# Side-chain swaps in a nanobody against a DUF1934 family protein

Target, a DUF1934 family protein from a Mollicutes bacterium: MSKIQINSILKTSNEVIKKEFMGIIIDNKIIYDEDKIKVTILLNKDQLKMKRETSDYCISFAFSNNCTSKCVYNVKKPNMVIYLNVETKCLIIDDNRIIIEYDLYQEKELIESVMFELMYEVIR

Starting nanobody (both chains are numbered sequentially): EVQLAESGGGLVEPGGSLRLSCAASGRIGGILLMGWGRQAPGKQRELVATITNNDETAYVDSVKGRFTISRDNAKNTVYLQMNSLKPEDTAVYYCNAIRLRGLLYPYESWGQGTQVTVSS

Predicted complex (target, then binder):
């Protein structure tokens, strides 16, 4: 288990959101708190899974190059599950850097094109 | 930003009915669900009914069977049909919309509210 400094960038057609966090890395798992959101990222060679959870909702998604996957958005009260389609355009997992470019669809309608970058650095 | 405009509140006797309307405008792309919350005097605001773009609905137990949420996609409008109203339903009713920002950051919008009063 190692402590990490995390810098993230989310870029859409209309916004750039930059944030910094402290977190941990355990084997292939990154865990950090983004305010009230617990974020868990599971890294595999060609796949990244992410869960974002609060007391109000849970969002789960998976990214893999050249794949379409489902995003599961669970609203807790009243209980409701929403499914969205995620088309991964680019997934790069390097030492200390993750880049994800994806298109988000509801049914066949493109909702948003997104770039997400997460950089992390081990702290000793 | 999403702008939400509610209408249809009023005074009604117990057992009566009201229909609330909410028109969404502005940045409506990417809305995943809309809903209605309510806030009674001295209480926290609570969501009571939600509807998705696929017309899937959810309700809290206190309103199931009495309230029906529906929508009209052509007008970006959501309705709440409230039947068999009780004094306990007295509250300010707020329209709610949730839009995701790249799946990472839910963005919640609320209207200004419309008063519903159920009394003899």
């Amino acid at each position: 288990m190692s402590k990490i400094q995390i810098n993230s960038i989310l870029k859409t057609s209309n916004e750039v959101i930059k944030k910094e966090f402290m977190g941990i890395i355990i084997d292939n798992k990154i865990i950090y708190d983004e305010d009230k959101i617990k974020v868990t990222i599971l890294l595999n060679k060609d796949q990244l899974k992410m869960k974002r959870e609060t007391s109000d909702y849970c969002i789960s998604f998976a990214f893999s190059n050249n794949c379409t996957s489902k995003c599961v958005y669970n609203v807790k009260k009243p209980n409701m599950v929403i499914y969205l389609n995620v088309e991964t355009k680019c997934l790069i997992i390097d030492d200390n850097r993750i880049i994800i470019e994806y298109d988000l669809y509801q049914e066949k309608e493109l909702i948003e094109s997104v770039m997400f970058e997460l950089m992390y650095e081990v702290i000793r | 930003e999403v702008q939400l405009a509610e209408s249809g509140g009023g005074l009604v006797e117990p057992g009566g009915s009201l229909r609330l309307s909410c028109a969404a405008s502005g940045r409506i792309g990417g809305i995943l669900l809309m809903g209605w919350g309510r806030q009674a005097p001295g209480k926290q605001r609570e969501l009571v009914a939600t509807i998705t773009n696929n017309d899937e609905t959810a309700y809290v137990d206190s309103v199931k069977g009495r309230f029906t949420i529906s929508r009209d996609n052509a007008k970006n409008t959501v309705y709440l049909q409230m039947n068999s109203l009780k004094p306990e339903d007295t509250a300010v009713y707020y329209c709610n919309a949730i839009r995701l920002r790249g799946l990472l950051y839910p963005y919640e919008s609320w209207g200004q509210g419309t008063q519903v009063t159920v009394s003899s």

All structures and binding effects described here were predicted by computer, and none was measured.

## Step 1: Y105L

Swapping Y105 for leucine in the binder's CDR3 left predicted affinity about the same. The tyrosine had rested against target L10, I17, K19 and E34, whereas the leucine only grazed target I37 and R52. Nearby, binder L103 picked up target M50, Y102 and F116, which may have offset the loss. The starting design remained the current lead.

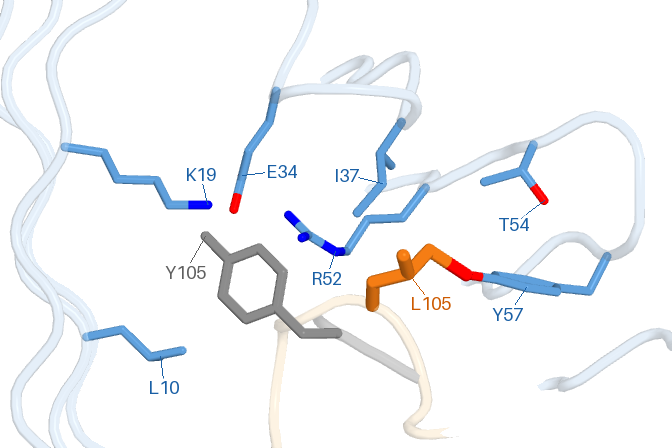
Y105L beside target L10, K19, E34, I37 and R52, with the old side chain in gray, the new one in orange and target residues in blue. Throughout, dashed lines are the polar contacts of just the one model drawn; a bond that most other predictions lack is treated as absent in the text.

## Step 2: P106Y

With P106Y in CDR3, the nanobody was less likely to bind, by the model. Proline had packed against target Y57 and I59, and tyrosine kept only Y57. Binder L103 gained target Y102, but binder G102 lost its backbone hydrogen bond to that residue and binder L104 left target F61. The bulky ring may have unsettled the loop, and the swap was dropped.

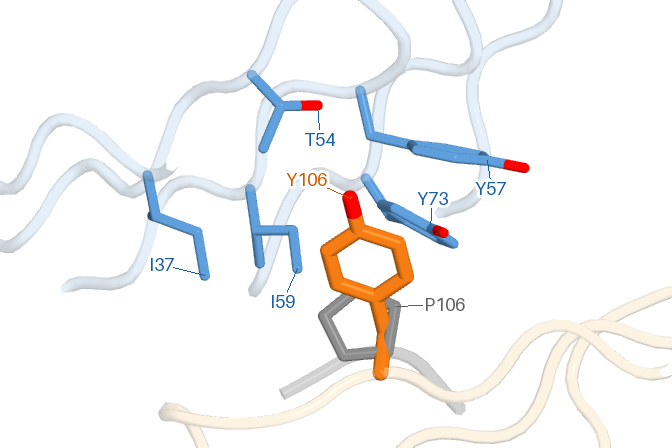
P106Y with target Y57, I59 and Y73.

## Step 3: G102R + L104I

This CDR3 pair made no real difference to predicted affinity. Arginine gave up the glycine's backbone hydrogen bonds to target Y102 and E112, instead forming a salt bridge with E15 and lying against L10 and I17. Isoleucine held on to target L10 and R52 but lost M50, F61 and F116. Gains and losses may have cancelled, and neither swap was kept.

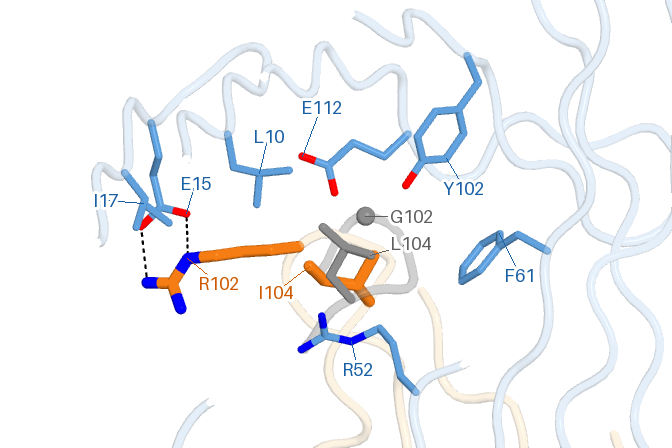
G102R + L104I amid target L10, E15, I17, R52, F61, Y102 and E112.

## Step 4: I51K + R101N

Predicted affinity was lower with I51K in CDR2 and R101N in CDR3. Binder position 51 made no steady target contact before or after. Binder R101 had formed a salt bridge with target E15, which the shorter, neutral asparagine hardly reached. Hydrogen bonds from binder N53 and G102 also vanished, although binder L103 gained contacts. The lost charge pair is a plausible cause, but the lysine could have disturbed the nanobody itself. Both swaps were discarded.

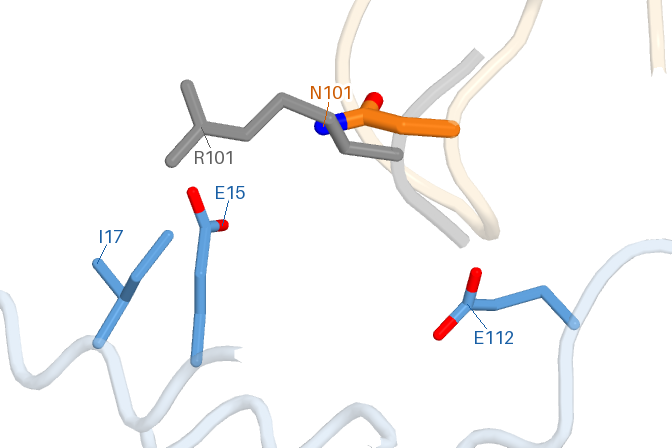
R101N near target E15, I17 and E112.

## Step 5: P106D

By the model, P106D was about as likely to bind as the current lead. Aspartate replaced proline's packing against target Y57 and I59 with a hydrogen bond to Y57. A small polar residue seemed an even trade here, so proline stayed.

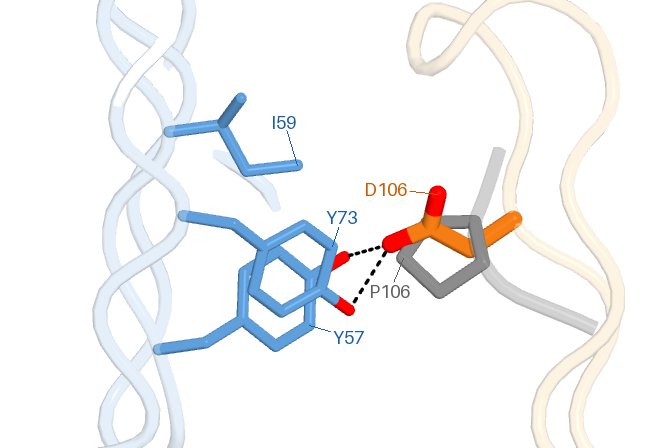
P106D alongside target Y57, I59 and Y73.

## Step 6: T50Y

Putting tyrosine in place of T50 in CDR2 left predicted affinity essentially unchanged. Threonine had touched target P78, and the larger ring reached M80 as well. This surface apparently had room for bulk without rewarding it, and the swap was not adopted.

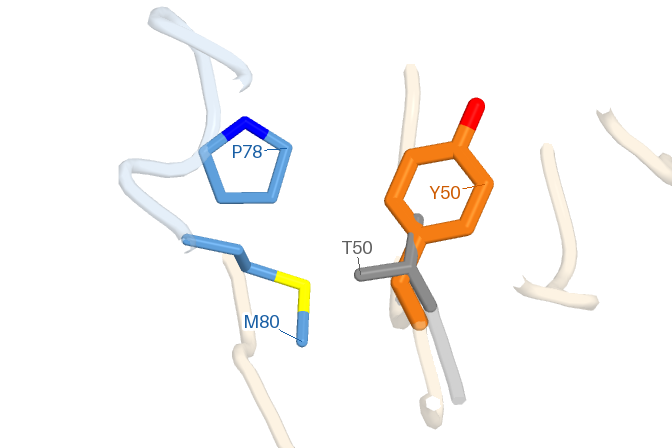
T50Y next to target P78 and M80.

## Step 7: L104F

L104F in CDR3 gave higher predicted affinity. Like leucine, phenylalanine sat among target L10, M50, R52, F61 and F116 and made a backbone hydrogen bond to R52. Binder L103 also gained target Y102. Since position 104 kept the same partners, the likely explanation is that a broader, aromatic side chain filled this mostly hydrophobic pocket more snugly. This design became the current lead.

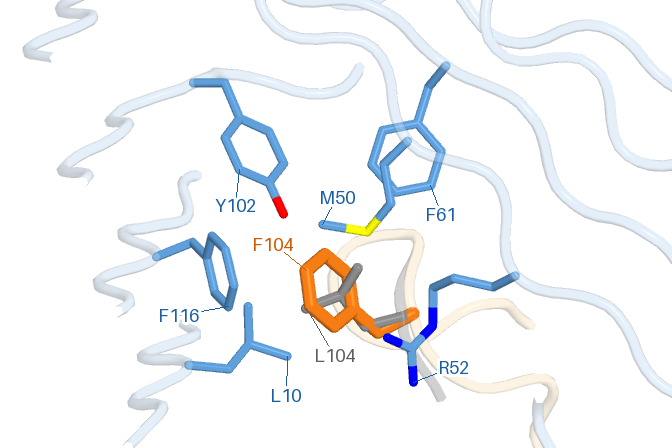
L104F among target L10, M50, R52, F61, Y102 and F116.

## Step 8: L33Q + P106Y

Combining L33Q in CDR1 with P106Y made the nanobody much less likely to bind, by the model. Binder position 33 moved from target I82 to M80. At binder position 106, tyrosine kept target Y57 and reached V75 but lost I59 and Y73. In CDR2, binder T52 and A58 came off target I82 and P78, and a new salt bridge from binder R27 to target E15 did not rescue the design.

P106Y had already lowered predicted affinity alone. A polar glutamine on a hydrophobic patch may have added to the cost, though it was never tested separately. Neither swap was retained.

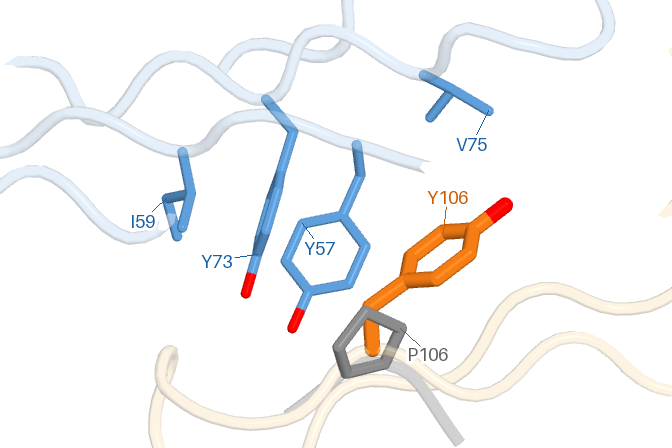
P106Y with target Y57, I59, Y73 and V75.

## Step 9: G30F + P106I

Predicted affinity held roughly steady with G30F in CDR1 and P106I. Glycine had only brushed target I111, while phenylalanine packed against both Q106 and I111. Isoleucine kept target Y57 and Y73 but lost I59, and binder Y105 lost a hydrogen bond to target E34. The added CDR1 contact may have been balanced by losses in CDR3. The current lead stood.

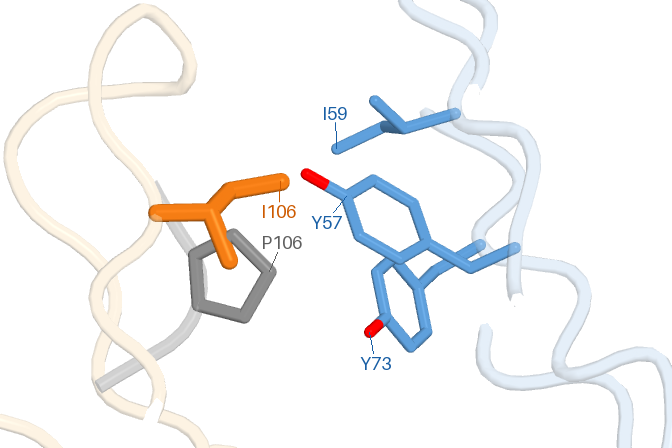
P106I beside target Y57, I59 and Y73.

## Step 10: G29H

The model rated the nanobody more likely to bind with G29H in CDR1. Glycine had made no lasting target contact. Histidine lay against target E109 and I111 and hydrogen-bonded to E109 and the backbone of L110. Its ring can both pack and form hydrogen bonds, which probably suited this mixed acidic and hydrophobic edge. Elsewhere, binder framework residue V60 gained target K77, while binder T52 lost target I82. H29 joined F104 in the current lead.

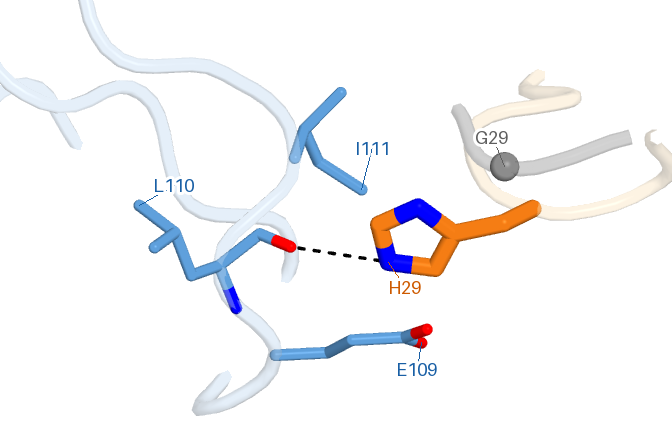
G29H with target E109, L110 and I111.

## Step 11: G30L + F104I

Together, G30L and F104I lowered predicted affinity. Leucine only skimmed target N14 and I111, and its neighbor, binder H29, lost its hold on target E109 and L110. Isoleucine retained most of the phenylalanine's partners but not target M50. Either swap could have been responsible, and both were set aside.

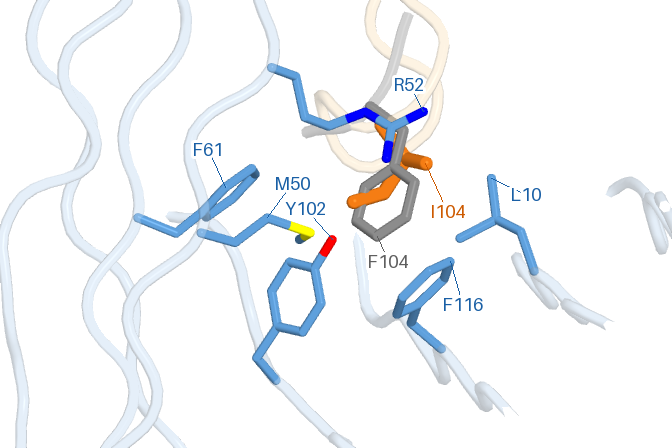
F104I amid target L10, M50, R52, F61, Y102 and F116.

## Step 12: F104I

On its own, F104I also gave lower predicted affinity than the current lead. Isoleucine preserved the backbone hydrogen bond to target R52 and the packing against L10, R52 and F116, but lost M50 and F61. The smaller, branched side chain probably underfilled the pocket, which could also account for the previous step. Phenylalanine stayed.

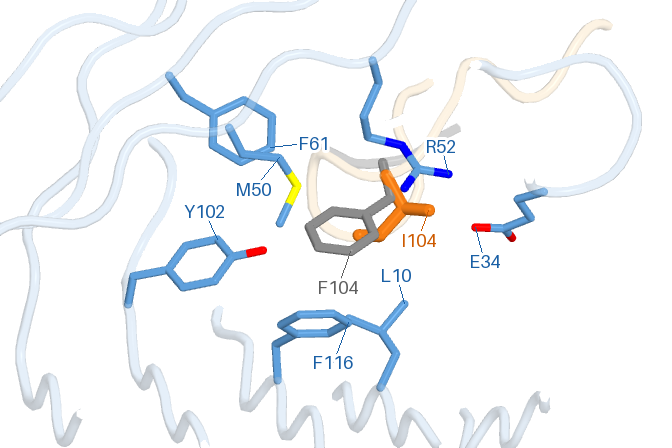
F104I with target L10, E34, M50, R52, F61, Y102 and F116.

## Step 13: Y105D

Y105D left the nanobody about as likely to bind, by the model. Tyrosine had packed against target L10, I17, E34 and I37 and hydrogen-bonded to E34. Aspartate instead made a salt bridge with target R52 and a hydrogen bond to Y57, while sitting close to the like charge of E34. Binder G102 lost its backbone hydrogen bonds, and binder L100 left target Y73. The new polar contacts seemed only to cover these costs, so the current lead was unchanged.

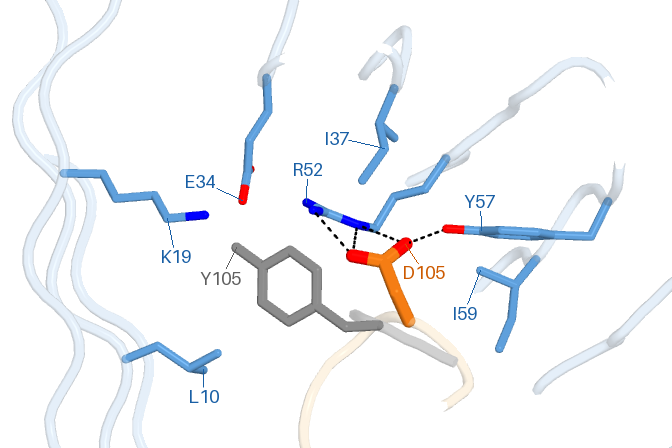
Y105D near target L10, E34, I37, R52 and Y57.

## Step 14: L100M + Y105D

Predicted affinity rose when L100M in CDR3 accompanied Y105D. Aspartate made the same contacts as in the previous step. Where leucine had touched target Y73, methionine reached target I59, L104 and I111, its long, flexible chain plausibly fitting between these hydrophobic residues. Because Y105D alone had been neutral, the comparison points to methionine, though it may have needed the aspartate to help. Both swaps entered the current lead.

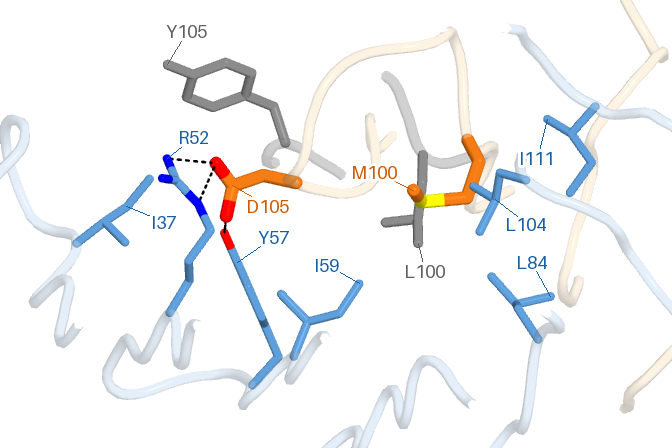
L100M + Y105D with target R52, Y57, I59, L104 and I111.

## Step 15: N53E

N53E in CDR2 produced no appreciable shift in predicted affinity. Glutamate hydrogen-bonded to target Q106 just as asparagine had, and binder I31 added a backbone hydrogen bond to the same residue. The added charge brought no evident benefit, and asparagine was kept.

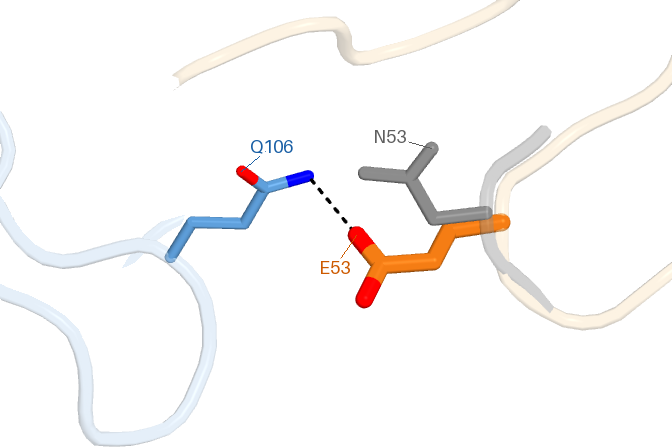
N53E beside target Q106.

## The resulting design

The best design came from step 14 and carried G29H + L100M + L104F + Y105D. Its interface was modelled with confidence, and its predicted affinity was much higher than that of the starting nanobody.

Final nanobody: EVQLAESGGGLVEPGGSLRLSCAASGRIHGILLMGWGRQAPGKQRELVATITNNDETAYVDSVKGRFTISRDNAKNTVYLQMNSLKPEDTAVYYCNAIRMRGLFDPYESWGQGTQVTVSS

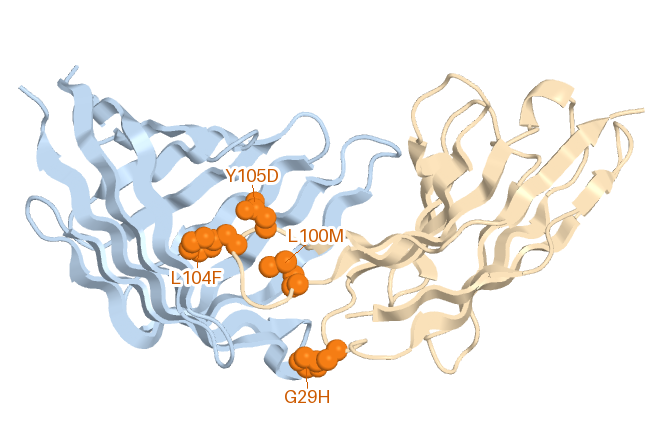
The whole final complex, with the target in pale blue, the binder in pale orange and side chains that differ from the start as orange spheres.

## What the predictions favor against this target

The predictions favored hydrophobic CDR3 side chains against the target's strands. Binder position 104 did best with phenylalanine, in the pocket formed by target L10, M50, R52, F61, Y102 and F116. Methionine at binder position 100, tested only alongside D105, suited target I59, L104 and I111. In CDR1, histidine at position 29 added packing and hydrogen bonds along target E109 to I111, while L32 and L33 covered target Y73, L84 and I82.

Other binder positions were more tolerant. Position 105 accepted tyrosine, leucine or aspartate, position 50 threonine or tyrosine, and position 53 asparagine or glutamate facing target Q106. Position 106, beside target Y57, accommodated proline or aspartate.

The predictions argued against tyrosine at binder position 106 and against replacing F104 with isoleucine. L33Q, G30L, I51K and R101N also warrant caution, although each appeared only as part of a pair with lower predicted affinity.